# Mutating a minibinder against a YdhG-like protein

The target was a YdhG-like domain-containing protein, possibly one domain of a longer chain. The site lay across its C-terminal helices and a short loop, where an 81-residue minibinder docked with its second and third helices. All structures and effects described here were predicted by computer and have not been checked by experiment.

Target sequence: MKYPFSDDKVARVFAAFPASERDMALSLRDLIFEVADATPEVGRLEETLKWGQPSYLTPETKSGSTLRVGLANGGGVAIFAHCGTDIISTYAATFGGLDQIEGNRAVVFRCADDIAPARLRLLVHHGLTYHLRKATFASA

Starting binder: MTAEDREHERLVRELIPTFTLAQLGFGRYAVRFAEGEVRKFRAQGRPREEIEGAEELLRQPRFRLRVYEAIHRILERRRRQ

Modelled complex:
């Protein structure tokens, strides 16, 4: 396991997902950790539960908005972002028609083939560095 | 005129009423990030399929940025008039 769980409560939530959703959710989790590791501005990535859902925070640097991973309504898994940000909407605008988008809150994956890591790294990086760019976007 | 050119013109017309400088800033960020990912994958010696996937998907952020740049130029001209 490339990114071992440090919180066994989170590990139990992943273990409880149905098998195909569990594999997909673990892939999303790996992607989030990989982006965080590649992004020094993020500092330590914290993995915890918020309302029972795996959540990814940047407590040292406060660079990011919280990302979450969980089951999607109707089957599959999703990456969630706070609906008050433009993280989901700007991703959807950039890659229109390539992903299933749920409101301003989620990108949904019904099967493993729906997970496209190349563009999802942008989504994750945007989320994990959200507050760093919002300060600079205002002056553009 | 290509299908891409038609889509570009359509998006310029569609997005002009709600355009913000924040969208332009995001577009620039998205292209810089995607270009950086291609460079990292090449430097890491990642499998050819992964590098090609990253290169192919860079087209979407570049296309979107060109739309935002075009809108910004139009609005700057209107402000001067």
């Amino acid at each position: 396991m490339k990114y071992p769980f440090s919180d066994d409560k989170v590990a139990r939530v992943f273990a409880a997902f149905p098998a195909s959703e569990r594999d997909m959710a673990l892939s999303l989790r790996d992607l989030i950790f990989e982006v965080a590791d590649a992004t020094p501005e993020v500092g330590r990535l914290e993995e915890t539960l918020k309302w029972g859902q795996p959540s990814y925070l940047t407590p040292e640097t406060k660079s990011g908005s919280t990302l979450r991973v969980g089951l999607a309504n109707g089957g599959g898994v999703a990456i969630f972002a706070h609906c008050g940000t433009d993280i989901i909407s700007t991703y959807a605008a950039t890659f229109g028609g390539l992903d299933q988008i749920e409101g301003n809150r989620a990108v949904v994956f019904r099967c493993a083939d729906d997970i496209a890591p190349a563009r999802l790294r942008l989504l994750v990086h945007h989320g994990l560095t959200y507050h760093l760019r919002k300060a600079t976007f205002a002056s553009a | 005129m290509t299908a891409e050119d038609r889509e570009h013109e359509r998006l310029v017309r569609e997005l002009i009423p709600t355009f913000t400088l924040a969208q332009l800033g995001f577009g620039r960020y998205a292209v810089r990030f995607a270009e950086g990912e291609v460079r990292k994958f090449r430097a890491q010696g990642r499998p050819r399929e992964e590098i090609e996937g990253a290169e192919e998907l860079l087209r979407q952020p570049r296309f979107r940025l060109r739309v935002y740049e075009a809108i910004h130029r139009i609005l700057e001209r209107r402000r001067r008039q």

Each round mutated the running best and was compared with it. Below, residues numbered above 81 belong to the target, and the rest to the binder.

## Round 1: Tyr29Thr

The bottom line on Tyr29Thr was far poorer predicted binding. On helix 2, Tyr29 had rested against target Leu122, His125, His126 and Arg133, hydrogen bonding to His125 and the His126 backbone. The variant could not be docked reliably, probably because threonine was too short to replace those contacts. The starting design stayed the running best.

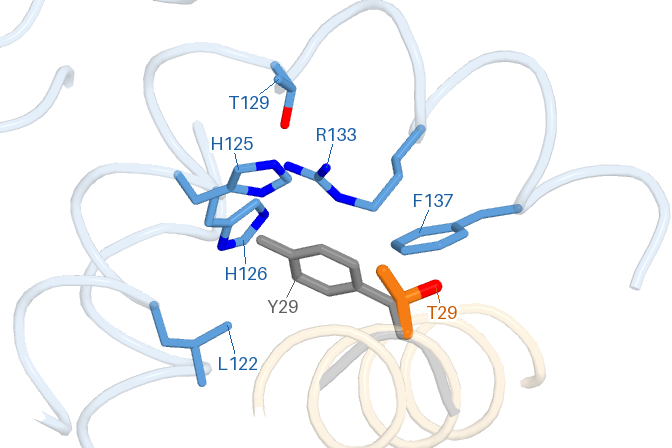
Tyr29Thr overlaid on the earlier pose near target His125 and His126, with the old side chain gray, the new one orange and target residues blue. These views use one predicted model apiece and draw its polar contacts as dashes; the text counts only contacts that most of the models share.

## Round 2: Phe26Arg and Tyr29Lys

The changes were Phe26Arg and Tyr29Lys, and the modelled hold became far looser. Phe26, also on helix 2, had lain against target Thr90 and His126. With both rings replaced by flexible, positive chains near target Arg133, no dependable pose emerged. Lost packing or repulsion could have been responsible, and the pair was dropped.

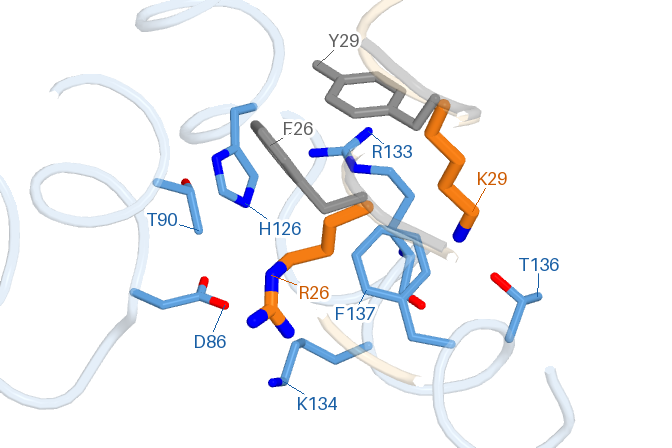
Phe26Arg and Tyr29Lys overlaid on the earlier pose near target Thr90, His126 and Arg133.

## Round 3: Gly25Phe

The Gly25Phe variant left predicted affinity about level. Glycine on helix 2 had only grazed target Phe137, whereas phenylalanine packed against Phe137 and Ala140. Extra contact at the target's tail apparently counted for little, so Gly25 stayed.

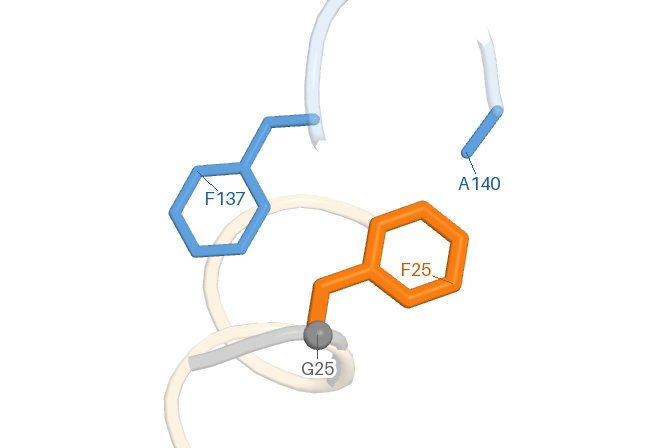
Gly25Phe beside target Phe137 and Ala140.

## Round 4: Ala22Met

Adding Ala22Met was expected to weaken binding. Both side chains at this helix 2 position merely brushed target Phe137, while binder Arg64 gained contact with target Thr94. These contacts did not explain the loss, and alanine was retained.

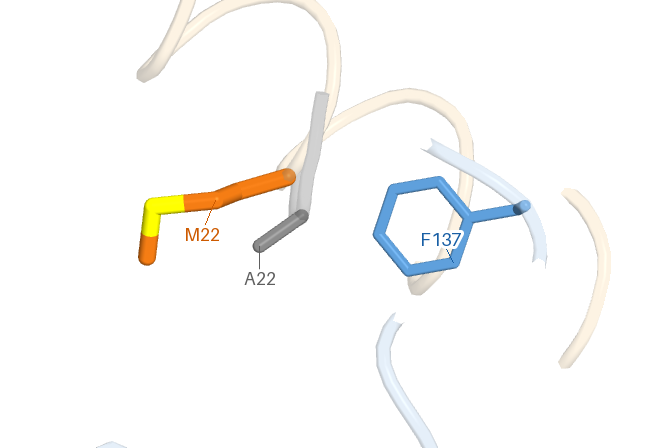
Ala22Met near target Phe137.

## Round 5: Tyr68Arg

For Tyr68Arg, the prediction came down to much poorer binding. Tyr68, on helix 3, had scarcely reached target Ala93, yet the variant had no reliable pose. So faint a contact could hardly account for this, and the ring may instead have supported the binder's own packing. The mutation was discarded.

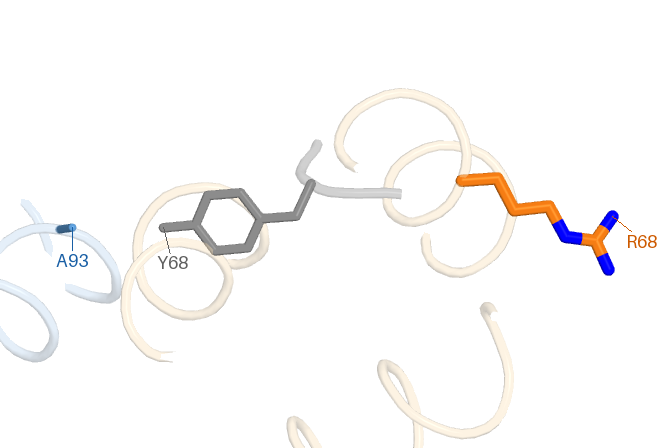
Tyr68Arg overlaid on the earlier pose near target Ala93.

## Round 6: Tyr68Phe

With Tyr68Phe, the computed hold was neither tighter nor looser. Phenylalanine settled against target Ala93, as did binder Gln23, while Arg64 lost its packing there. Binder Phe26 also reached target Tyr91 and Thr94. Alongside round 5, this suggested that the ring mattered more than its hydroxyl. Tyr68 remained.

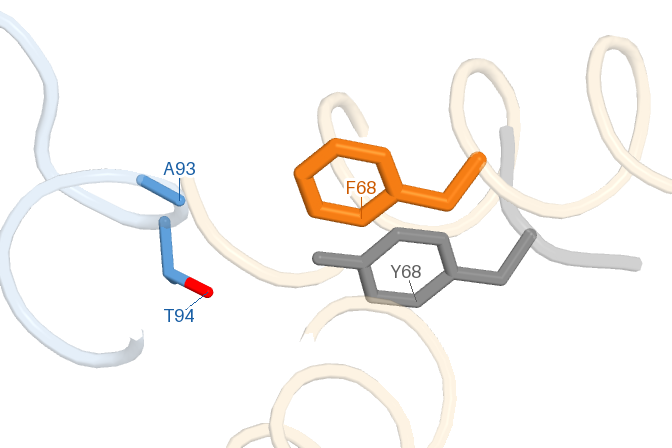
Tyr68Phe beside target Ala93 and Thr94.

## Round 7: Phe26Tyr

The Phe26Tyr variant gained predicted affinity. Tyrosine kept the same packing partners, target Thr90 and His126. Its hydroxyl may have suited these polar neighbours, but no new hydrogen bond appeared to explain the gain. This became the running best.

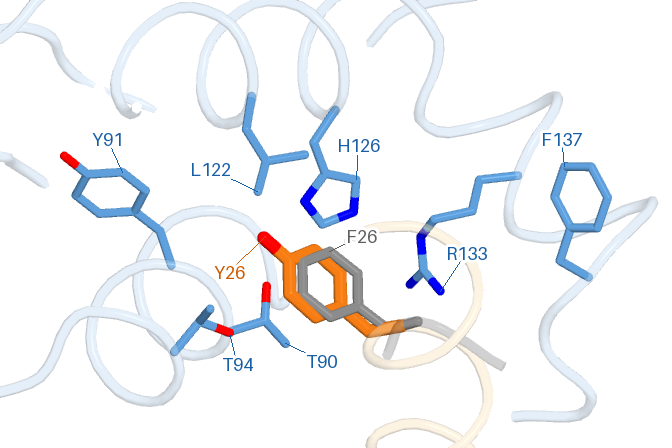
Phe26Tyr among target Thr90, Tyr91 and His126.

## Round 8: Tyr26Phe and Pro61Thr

Adding Tyr26Phe and Pro61Thr was expected to tighten binding. The restored phenylalanine kept target Thr90 and His126 and added Tyr91, Thr94 and Leu122. On helix 3, proline had touched target Thr94 and Phe95, whereas threonine touched only Phe95. Binder Gln23 gained packing against target Ala93, and Arg64 lost it.

This new running best differed from the start only by Pro61Thr, so that mutation accounted for its advantage over the start. Proline lacks a backbone amide hydrogen, and removing it may have let the helices seat more closely.

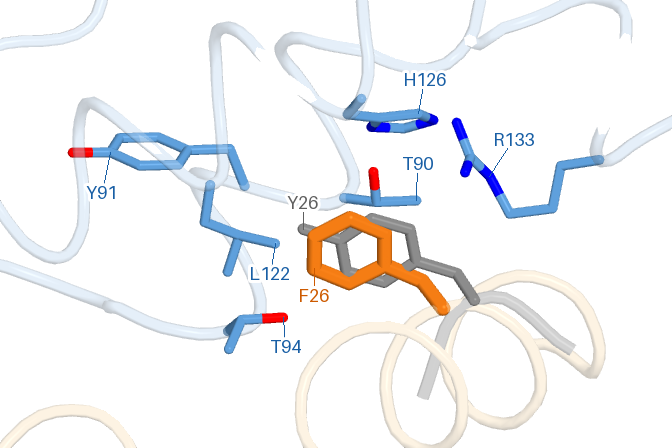
Tyr26Phe among target Thr90, Tyr91, Thr94, Leu122 and His126.

## Round 9: Gln23Tyr and Glu37Lys

The bottom line on Gln23Tyr with Glu37Lys was far poorer predicted binding. On helix 2, Gln23 had touched target Ala93 and Glu37 had formed a salt bridge with target Arg121. The variant found no trustworthy pose. Charge reversal beside Arg121 was a plausible cause, but so was the bulkier tyrosine. Neither was kept.

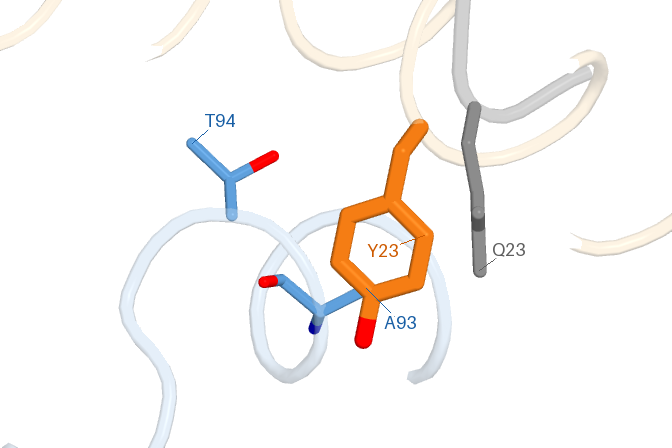
Gln23Tyr overlaid on the earlier pose near target Ala93 and Thr94.

## Round 10: Phe26Leu and Tyr29Gln

Changing to Phe26Leu and Tyr29Gln greatly loosened the modelled hold. Leu26 kept target Thr90 and His126 but traded Tyr91, Thr94 and Leu122 for Arg133 and Phe137. Gln29 touched only those last two, without tyrosine's hydrogen bonds. Binder Gln23 and Thr61 also lost their contacts. The smaller side chains seemed unable to fill the site, and both were rejected.

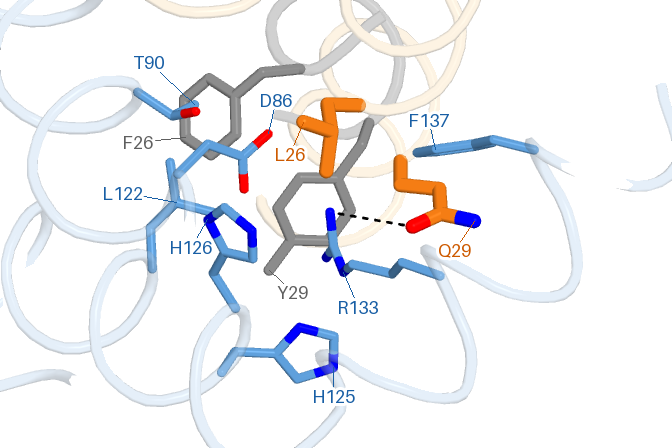
Phe26Leu and Tyr29Gln near target Leu122, His126, Arg133 and Phe137.

## Round 11: Gln60Met and Thr61Val

The variant with Gln60Met and Thr61Val roughly matched the running best in predicted affinity. On helix 3, Gln60 had skimmed target Phe95 and Leu98. Methionine packed against Phe95, and valine preserved threonine's contact with it. A greasier surface against this loop brought no evident benefit, so neither was adopted.

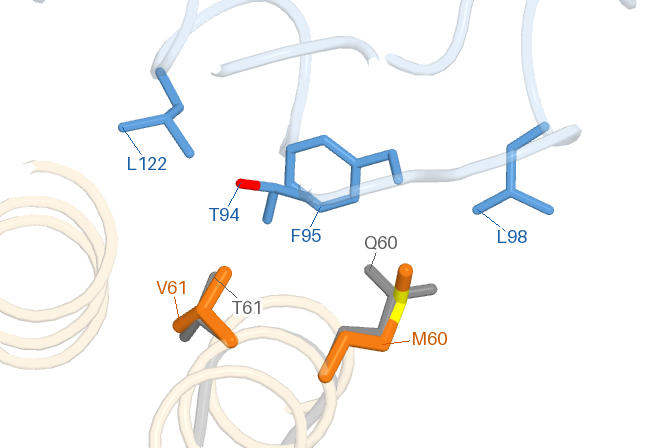
Gln60Met and Thr61Val near target Phe95 and Leu98.

## Round 12: Phe41Leu and Thr61Gly

Adding Phe41Leu and Thr61Gly was expected to make little difference. Phe41, on helix 2, had leaned on target Arg121, and Thr61 on Phe95. Neither replacement kept a lasting contact, and the Glu37 salt bridge vanished. Binder Phe26 reached target Phe95 and Leu57 reached Leu122, perhaps compensating. The running best stood.

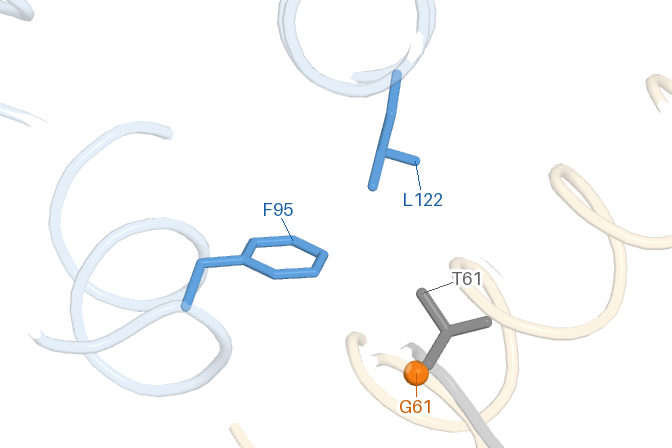
Thr61Gly near target Phe95 and Leu122.

## Round 13: Gln60Met

On balance, Gln60Met alone left predicted binding about the same. Methionine again turned a glancing contact into packing against target Phe95. This suggested that round 11 had not hidden a gain cancelled by a loss. Gln60 stayed.

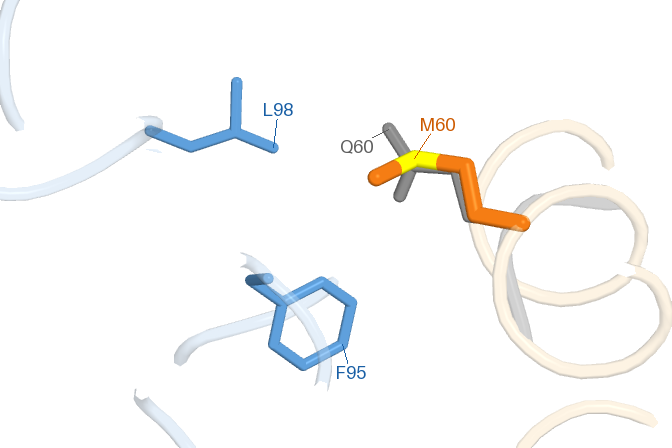
Gln60Met beside target Phe95 and Leu98.

## Round 14: Phe26Ser and Phe41Gln

The changes Phe26Ser and Phe41Gln loosened the computed hold. Serine gave up the ring's broad packing and only grazed target Thr90, Arg133 and Phe137, while glutamine just reached Arg121. Binder Gln23 and Ala30 lost contacts, and Glu37 its salt bridge. Position 26 seemed the likelier cause, since round 12 had tolerated losing Phe41, but it was not isolated. Both were dropped.

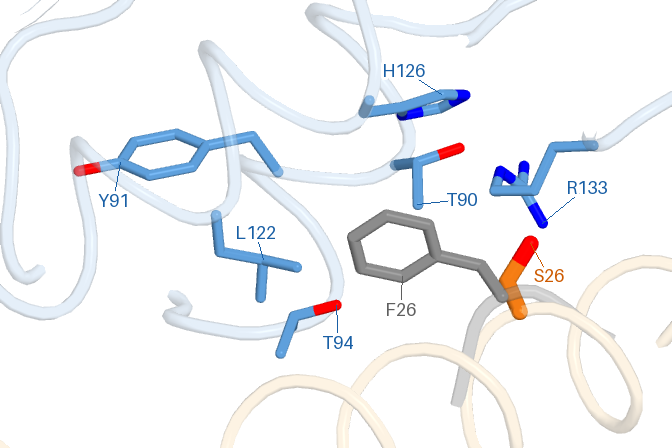
Phe26Ser near target Thr90, Tyr91 and His126.

## Round 15: Arg64Phe

The Arg64Phe variant came out about even in predicted affinity. On helix 3, phenylalanine kept arginine's packing against target Thr94 but not its hydrogen bond to the Ala93 backbone. Binder Tyr68 now hydrogen bonded to Thr94 and Leu57 reached Leu122, while Phe26 lost Thr94 and Thr61 lost Phe95. These exchanges apparently balanced, and Arg64 remained.

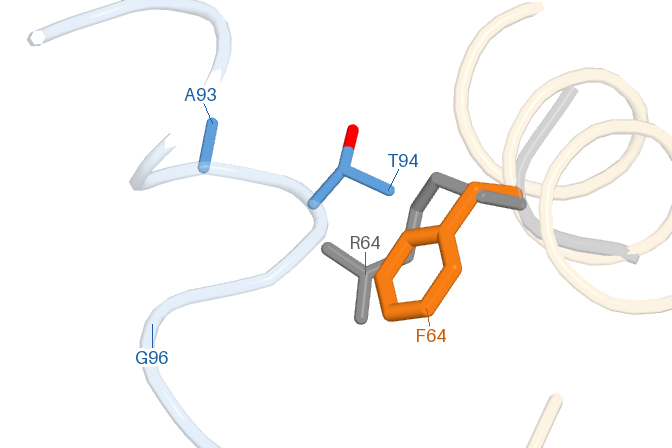
Arg64Phe near target Ala93, Thr94 and Gly96.

## Round 16: Leu57Pro

Adding Leu57Pro was expected to leave binding much as it was. Like leucine, proline at this helix 3 position touched target Phe95, Ala118 and Arg119, so a compact nonpolar residue seemed sufficient. Binder Arg64 replaced Gln23 in packing against target Ala93, and Phe26 lost Thr94 and Leu122. Leu57 was retained.

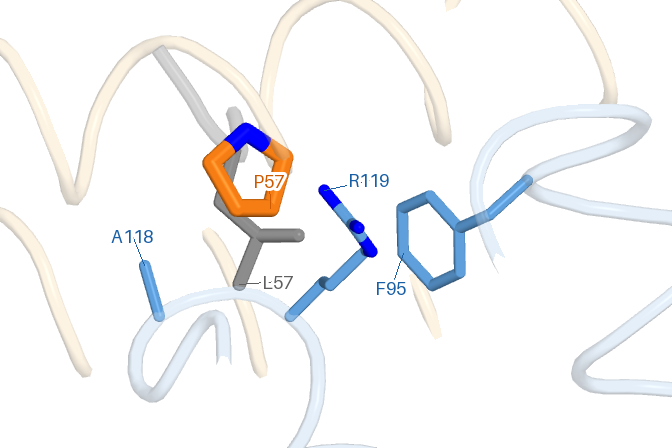
Leu57Pro among target Phe95, Ala118 and Arg119.

## Round 17: Gln23Tyr and Gly36Arg

The upshot of Gln23Tyr with Gly36Arg was poorer predicted binding. Tyrosine added target Thr90 to glutamine's Ala93 contact. On helix 2, arginine brushed target His125, where glycine had made no lasting contact. Binder Phe26 lost Thr94 and Leu122, though round 16 had tolerated that. Crowding or added positive charge may have hurt, and the pair was discarded.

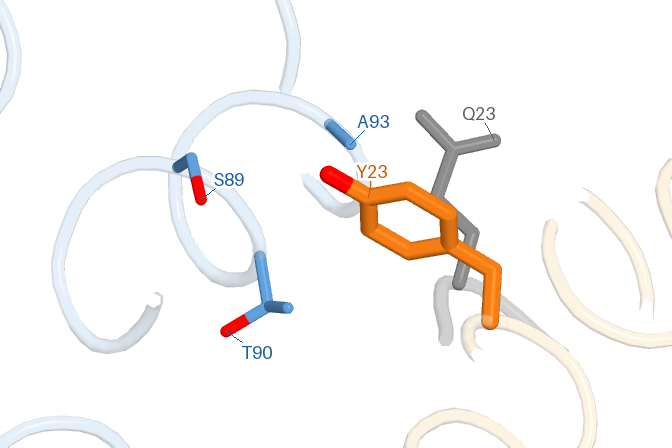
Gln23Tyr beside target Ser89, Thr90 and Ala93.

## Round 18: Ala30Asp and Leu57Tyr

With Ala30Asp and Leu57Tyr, the modelled hold became far looser. Ala30, on helix 2, had sat against target Leu122. In a different pose, aspartate hydrogen bonded to His125 and formed a salt bridge with Arg133. Tyr57 left Phe95, Ala118 and Arg119 for Leu122 and Arg133, hydrogen bonding to the latter. Charge or bulk at these nonpolar contacts probably displaced the binder, and neither mutation was kept.

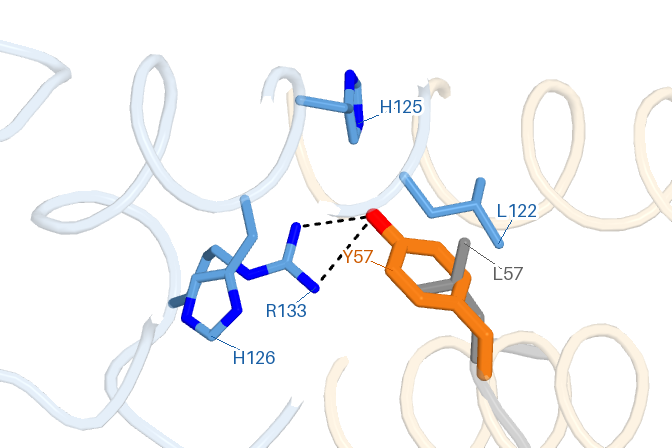
Leu57Tyr near target Leu122 and Arg133, with the old binder overlaid on the new pose.

## The final design

The best design overall came from round 8. It carried only Pro61Thr, had a confidently modelled interface and was predicted to bind better than the start.

Final binder: MTAEDREHERLVRELIPTFTLAQLGFGRYAVRFAEGEVRKFRAQGRPREEIEGAEELLRQTRFRLRVYEAIHRILERRRRQ

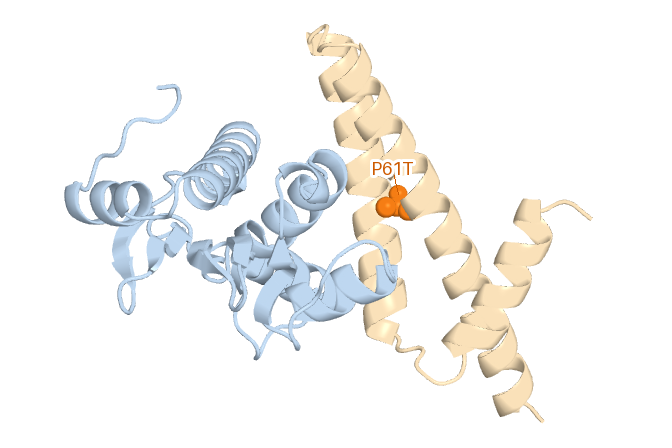
The final complex, with the target pale blue, the binder pale orange and the side chain that differs from the start as orange spheres.

## What this target wants

The predictions favored two aromatic anchors on binder helix 2: tyrosine at 29, packing and hydrogen bonding at target His125 and His126, and phenylalanine or tyrosine at 26, against Thr90 and His126. Small Ala30 and the untested Phe33 covered target Leu122. Glu37 and Phe41 met target Arg121, although those contacts appeared dispensable.

On helix 3, the predictions favored replacing Pro61, with threonine the best-supported choice, and keeping a ring at 68. Leucine or proline served at 57, while positions 60 and 64 were permissive.

They argued against threonine at 29, arginine at 68 and methionine at 22. Paired mutations also cautioned, less conclusively, against nonaromatic residues at 26, charge at 30, bulk at 23 or 57, and positive residues at 36 or 37.